# Designing a minibinder against a sulfurtransferase

The target was a sulfurtransferase from an Acidiferrobacteraceae bacterium, possibly a single domain of the full protein. Its site ran along an N-terminal helix bearing both aromatic and acidic side chains, and onto a neighboring strand and loops. The binder, 82 residues long, faced it mainly with helices 3 and 4. Every structure and outcome described here was computed, and none was measured.

Target sequence: MVENVWFLVDQAEEQIDVLSVEEFENEISAGTAVGLDIRDTRDRIRQGVIANTLHAPRGMLEFLVDPNSGYHDSMFDPSKRYILYCGLGGQSALAAKTMLEMGYKNVGHLGPGLTGWGEAGKPIDTVDK

Starting binder sequence: SLMKEALEFLLKNVKNERIREFAEEALKRLGKGISFDERYEIRFSITRIAYTLPKEIGEPLKEILKALKKELRREYEERKRQ

Predicted starting complex, target first:
């Protein structure tokens, strides 16, 4: 039997922080967490982004967060709080769990993703190519 | 059922037309009989909606969804053993 992907998302969410739109907005504006867009560049261009967040595509994430990797990005510091987002809140839950498993202690995700952010009437910024 | 209760909560407490249309359609599908996977997806969608709502509405809905998630998880695990 192939596992149901949403069941895996639920399991991931039991181990990480799951933020509402309001909670995410508050933490980003207060600077208490680093917001992290894990979507591809194409999705960022087509759908826009949440202001004051950084970008690390999901396909490279494990290599970017590892301080001993040749691909390490200095934006990643295990002592900081990271709140991930994607389009719908599925992939970001799985990615946040991966960061937790790799040793990041303070990780969560925006539960309803960019879609829910927009549905709640929050601003979505455009990005140029 | 807990699924029906959550959907009716949305209709009672939320004014947003798109959310109301989702809830009405989901209730119709539930009444006709739907698969386990469809029920799980509807529960997931309600959960995502709850996270977009004001706290006073979203928090009570999350409590219903917590119980529903537990019910569906138990059912999923039972299906895996058979």
């Amino acid at each position: 039997m192939v596992e149901n992907v949403w069941f895996l998302v639920d399991q991931a969410e039991e181990q990480i922080d799951v933020l509402s739109v309001e909670e995410f907005e508050n933490e980003i504006s207060a600077g208490t967490a680093v917001g992290l867009d894990i979507r591809d560049t194409r999705d960022r261009i087509r759908q826009g982004v949440i202001a004051n967040t950084l970008h690390a595509p999901r396909g490279m994430l494990e290599f970017l967060v590892d301080p001993n990797s040749g691909y390490h990005d200095s934006m990643f510091d295990p002592s900081k709080r990271y709140i991930l987002y994607c389009g719908l809140g599925g992939q970001s839950a799985l990615a946040a769990k991966t960061m937790l498993e790799m040793g990041y202690k303070n990780v969560g995700h925006l539960g309803p993703g960019l879609t829910g952010w927009g549905e709640a009437g929050k601003p979505i910024d455009t990005v140029d190519k | 059922s807990l699924m029906k209760e959550a959907l009716e909560f949305l209709l009672k407490n939320v004014k947003n037309e798109r959310i109301r249309e989702f809830a009405e359609e989901a209730l119709k599908r539930l009444g006709k009989g739907i698969s386990f996977d469809e029920r799980y997806e509807i529960r997931f969608s309600i959960t995502r909606i709850a996270y977009t709502l004001p706290k006073e509405i979203g928090e009570p809905l999350k409590e219903i969804l917590k119980a529903l998630k537990k019910e569906l998880r138990r059912e999923y695990e039972e299906r895996k053993r058979q």

Each design added changes to the best binder so far, called the working design, and was compared with it. All changes were in the binder.

## Helix 3 and the surface around the target's W6

The first design, R18→K/F44→D/P54→D, scored below the starting binder. The binder's F44 had packed against the target's W6 and V9. Aspartate kept W6 but lost V9, and it put a negative charge near the target's D10, where repulsion was plausible. Binder positions 18 and 54 lost contacts that had been marginal anyway.

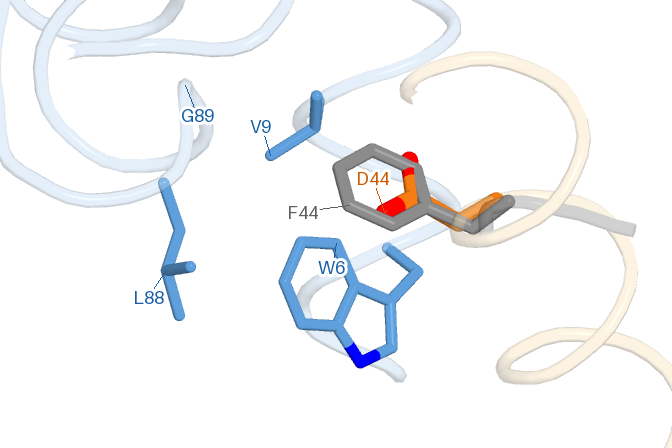
F44→D near the target's W6, V9, L88 and G89, with the old side chain in gray, the new one in orange and target residues in blue. In every panel, a dashed line is a polar contact in that particular model; only those that persist from model to model count as bonds in the text.

With F44→Y/R73→Y/K80→E, computed binding fell sharply, and the model could not place the binder reliably. The binder's R73 and K80 had formed salt bridges with the target's E14 and E3. Both positive charges were now gone, and E80 might have repelled E3, though no dependable structure showed this.

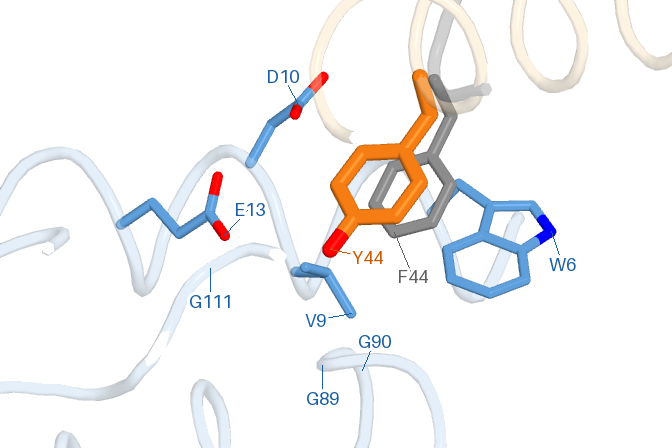
F44→Y among the target's W6, V9, D10, E13 and G89.

E41→D/F44→Y/T52→V was also far less likely to bind, by the model, and its placement was again uncertain. The binder's E41 had only grazed the target's W6, while T52 had rested on P112 and G116. The change shared with the previous design was F44→Y, suggesting that the space beside W6 might not accommodate an added hydroxyl.

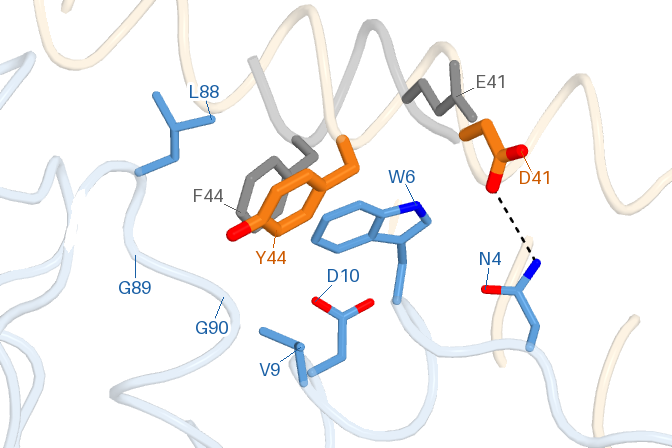
F44→Y and E41→D with the target's N4, W6, V9 and D10.

D37→I/T52→S/R73→Y was predicted to boost binding and became the working design. The binder's I37 packed on the target's N4, replacing a hydrogen bond, and S52 kept threonine's contacts with P112 and G116. The binder's Y73 gave up the salt bridge to the target's E14 but lay against F7 and Q11. A broad ring may have suited that surface better than arginine, although the gain belonged to the three changes together.

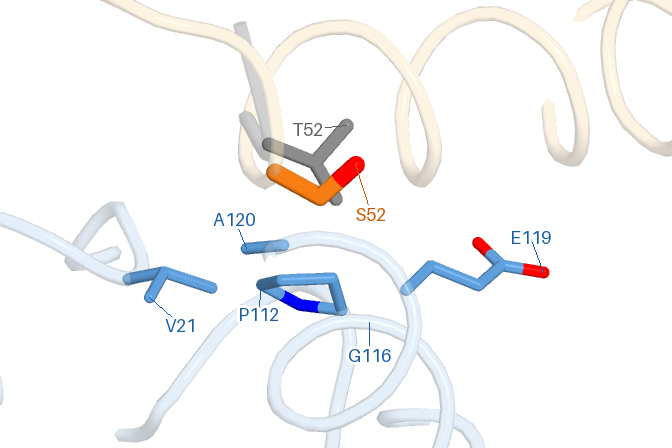
T52→S beside the target's P112, G116 and E119.

## The target's F7 and its surroundings

L10→I/Y40→F/A67→G was expected to be a weaker binder. Without its hydroxyl, the binder's F40 still packed on the target's W6 and F7 but no longer touched or hydrogen-bonded to D10. Binder positions 10 and 67 made no lasting contact with the target, though glycine could have destabilized helix 4.

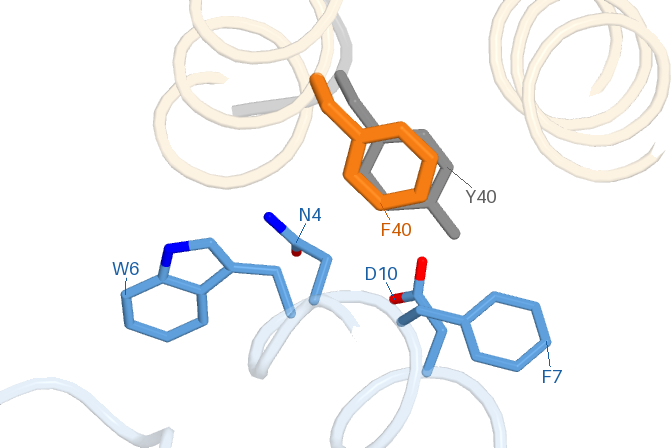
Y40→F with the target's N4, W6, F7 and D10.

Computed binding also went down with Y40→F/Y73→F, which removed two hydroxyls. The binder's F40 again lost the target's D10. Its F73 kept F7 and Q11 and added packing on D10. The extra packing evidently did not compensate, perhaps because a carboxylate is better served by a polar partner than by a bare ring.

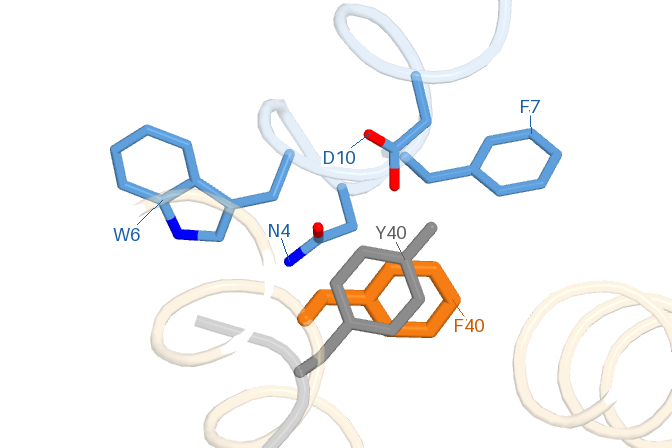
Y40→F beside the target's W6, F7 and D10.

R18→H/R48→M/K69→R scored far below the working design and yielded no trustworthy complex. The binder's R48 had packed on the target's P112, K69 had paired with E14, and R18 had brushed E119. Methionine can pack, but it cannot offer arginine's charge or hydrogen bonds. That made R48→M a reasonable suspect, though it was not tested alone.

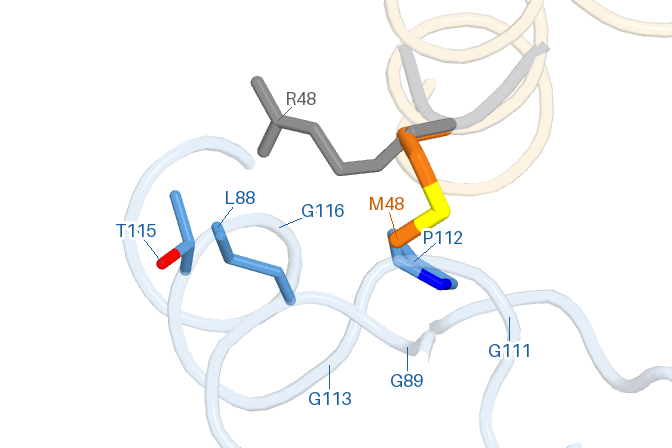
R48→M, laid onto the earlier design's pose, near the target's L88, G89, G111 and P112.

Y40→L/Y76→R was predicted to diminish binding greatly. The binder's L40 touched the target's N4 and F7 but lost W6 and D10. The binder's Y76 had covered the target's M1, N4 and F7 while hydrogen-bonding to E3 and the N4 backbone. Arginine kept only F7 and a salt bridge to E3, while the binder's K80 lost its own bridge to E3. The new ion pair seemed a poor trade for two rings.

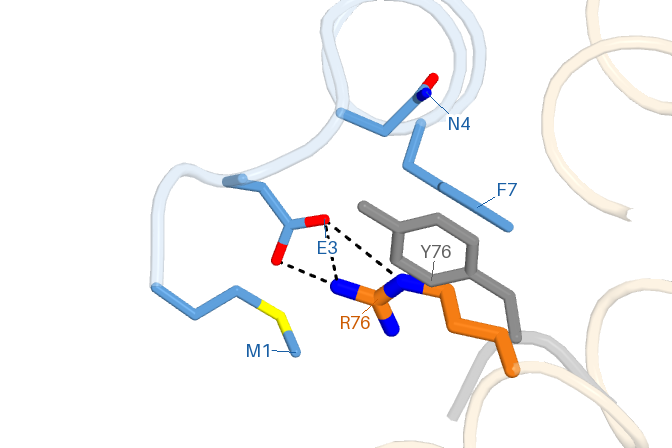
Y76→R with the target's M1, E3, N4 and F7.

The design L30→V/I37→N/S45→E was less likely to bind, by the model. The binder's N37 hydrogen-bonded to the target's N4 where isoleucine had packed, hinting that nonpolar contact was preferable there. Binder positions 30 and 45 had no steady partners on the target, so the contacts could not explain any part they played.

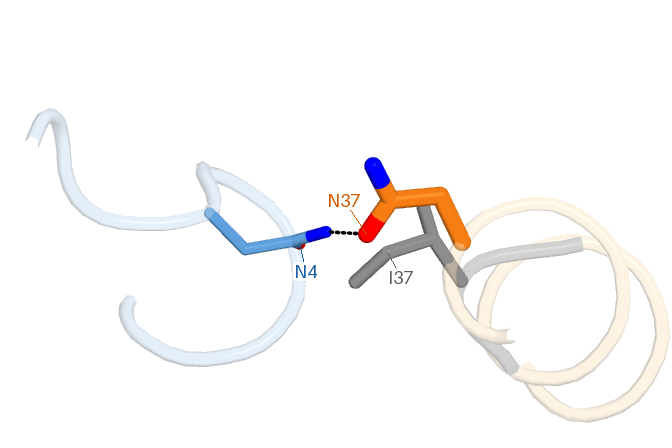
I37→N next to the target's N4.

## Helices 3 and 4 along the target's N-terminal residues

R43→Y/Y73→R/Y76→R sent computed binding far down. The binder's Y43 hardly reached the target's D10, which R43 had held in a salt bridge. The binder's R73 paired with the target's D10 and E14 and its R76 with E3, but packing on M1, N4 and Q11 was lost. Even on this acidic surface, added salt bridges apparently could not replace close aromatic contact.

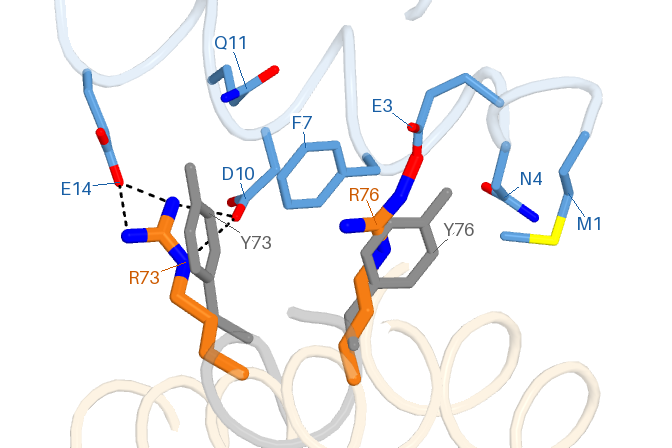
Y76→R and Y73→R along the target's M1, E3, F7, D10 and E14.

I37→D/R43→Y/Y73→R, which restored two starting residues, scored below the working design. The binder's D37 and Y43 only skimmed the target's N4 and D10, respectively. Its R73 regained the bridge to E14 but left F7 and Q11. All three positions lost a close contact, so the cost could not be assigned to one.

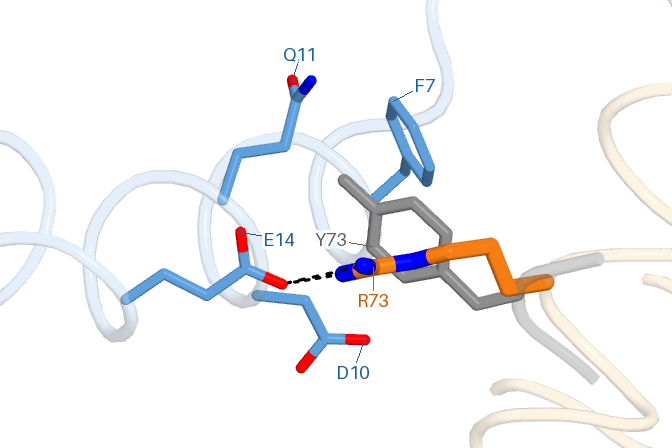
Y73→R near the target's F7, D10, Q11 and E14.

K55→R/Y76→N was expected to bind more weakly. Binder position 55 remained at the fringe of the target's E22. The short N76 scarcely reached the target's E3 and F7, and the binder's K80 lost its packing on M1. Since little happened at position 55, the missing tyrosine was the likelier cause.

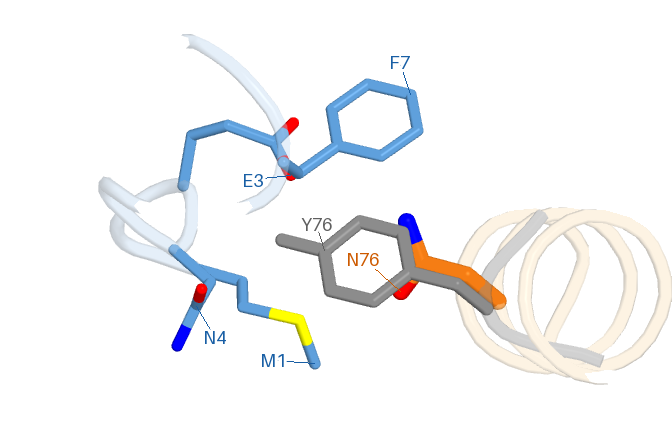
Y76→N facing the target's M1, E3, N4 and F7.

Computed binding went up with N16→L/R43→Y/F44→A, and this became the working design. The binder's L16 packed on the target's E119, which asparagine had only brushed. Its A44 kept W6 while releasing V9, and Y43 now packed on D10. The binder's R48 also regained a hydrogen bond to the target's G89 backbone, though it left P112. R43→Y had appeared in two lower-scoring designs, so context probably mattered: a small, uncharged residue at position 44 may have let helix 3 settle differently.

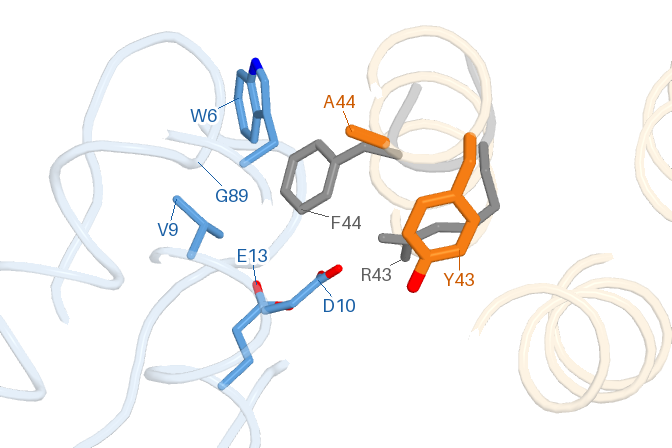
F44→A and R43→Y with the target's W6, V9, D10 and E13.

Y73→N/Y76→F was expected to be a much weaker binder. In the working design, the binder's Y73 had packed on the target's F7 and D10 and hydrogen-bonded to Q11 and E14, but asparagine held none of these. The binder's F76 kept only F7, and K80 lost the target's M1 and E3. Much of helix 4's hold was gone, suggesting that both reach and hydroxyl groups mattered here.

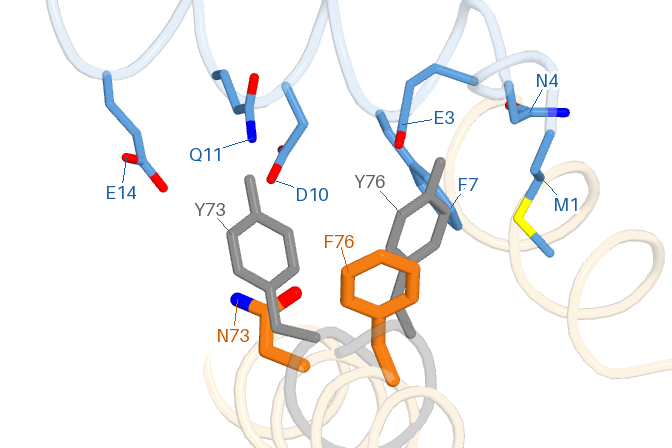
Y76→F and Y73→N along the target's E3, N4, F7, Q11 and E14.

Y51→R/Y76→W scored far lower than the working design, with no convincing arrangement of the two proteins. The binder's Y51 had lain across the target's V18, S20, G111 and P112, with a backbone-to-backbone hydrogen bond to V21. Arginine might have fitted that largely uncharged patch poorly, and tryptophan lacked the hydroxyl of the binder's Y76. Either could have been responsible.

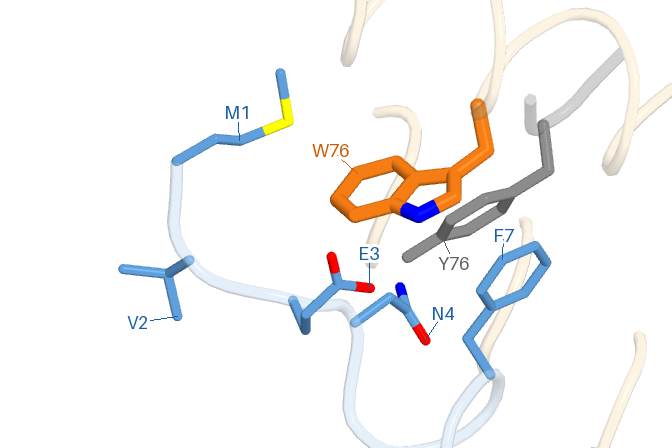
Y76→W near the target's M1, E3, N4 and F7.

By the model, Y43→L/P54→R/Y76→F was much less likely to bind, and its position on the target was unresolved. The changes removed the binder ring that had packed on the target's D10 and the hydroxyl facing E3, while the binder's P54 had been peripheral. The result fitted a preference for tyrosine at position 76 without isolating it.

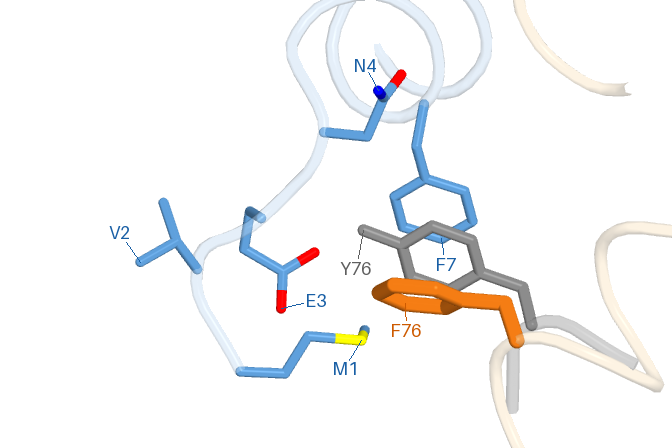
Y76→F, laid onto the earlier design's pose, with the target's M1, E3, N4 and F7.

## The acidic patch at the target's D10, E13 and E14

Y40→F/T47→K was predicted to boost binding greatly and became the working design. The binder's T47 had made no stable contact, whereas K47 formed salt bridges with the target's D10 and E13. The binder's F40 lost tyrosine's hydrogen bond but packed on W6, F7 and D10, and its K69 gained a bridge to D10. Y40→F had accompanied lower scores twice before. One reading was that the lysines now supplied D10 with polar partners, making the hydroxyl dispensable, although neither change was tested alone.

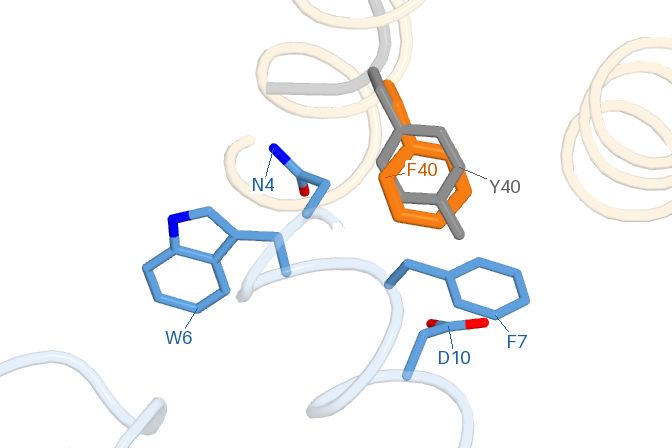
Y40→F against the target's W6, F7 and D10, with N4 nearby.

Computed binding dropped steeply with K47→I/Y73→Q. The binder's I47 lost both salt bridges and found no other partner. Its Q73 hydrogen-bonded to the target's D10 and E14 but lacked tyrosine's packing on F7. The design thus gave up charge pairing and aromatic contact together, and the new hydrogen bonds apparently could not make up for them.

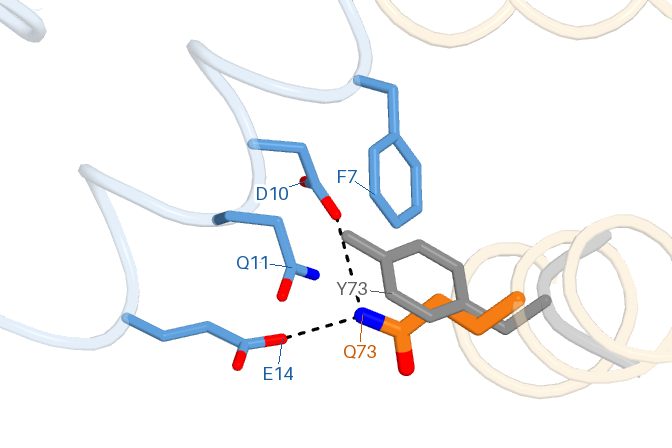
Y73→Q with the target's F7, D10, Q11 and E14.

R18→K/K47→R/K69→R preserved every charge, yet was expected to be a weaker binder. The binder's K18 kept arginine's salt bridge to the target's E119 but lost its packing. Its R47 paired with E13 but not D10, while R69 kept its bridges to D10 and E14 and added packing. Side-chain shape, as well as charge, seemed to count.

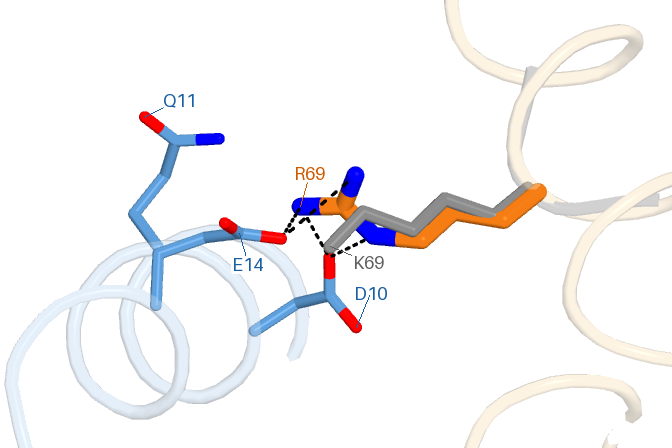
K69→R beside the target's D10, Q11 and E14.

## What this target wants from a binder

The best design combined D37→I/T52→S/R73→Y, N16→L/R43→Y/F44→A and Y40→F/T47→K. It scored far above the starting binder, and its interface was predicted with confidence.

Final binder sequence: SLMKEALEFLLKNVKLERIREFAEEALKRLGKGISFIERFEIYASIKRIAYSLPKEIGEPLKEILKALKKELYREYEERKRQ

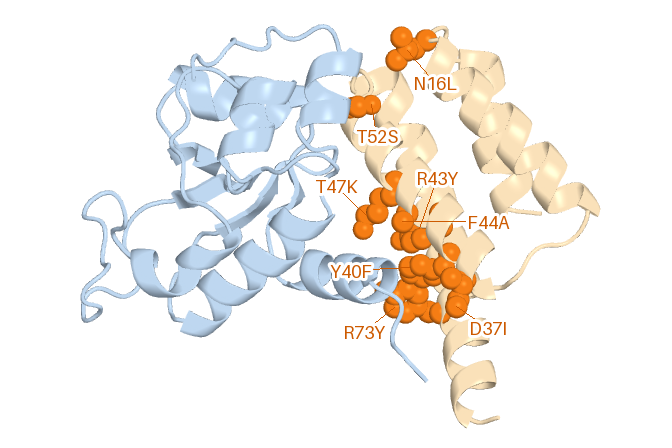
The whole final complex, with the target in pale blue, the binder in pale orange and side chains that differ from the start as orange spheres.

The predictions favored aromatic rings around the target's F7, at binder positions 40, 73 and 76. Tyrosine was preferred at 73 and 76, where it combined packing with hydrogen bonds, and every design that replaced either tyrosine scored lower. Phenylalanine at 40 was favored only alongside K47.

The target's D10, E13 and E14 were best met by the binder's K47, R48 and K69, with Y43 also contacting D10. The binder's Y51 and S52 covered the surface around the target's P112, and L16 and R18 met E119. The best design also had nonpolar isoleucine at 37, against the target's N4, and a small alanine at 44, against W6.

The predictions argued against aspartate or tyrosine at binder position 44, removing the positive charge at 47 or 48, and trading interface tyrosines for arginine to gain salt bridges. Because changes always came in groups, these preferences were inferences, best supported where a pattern recurred.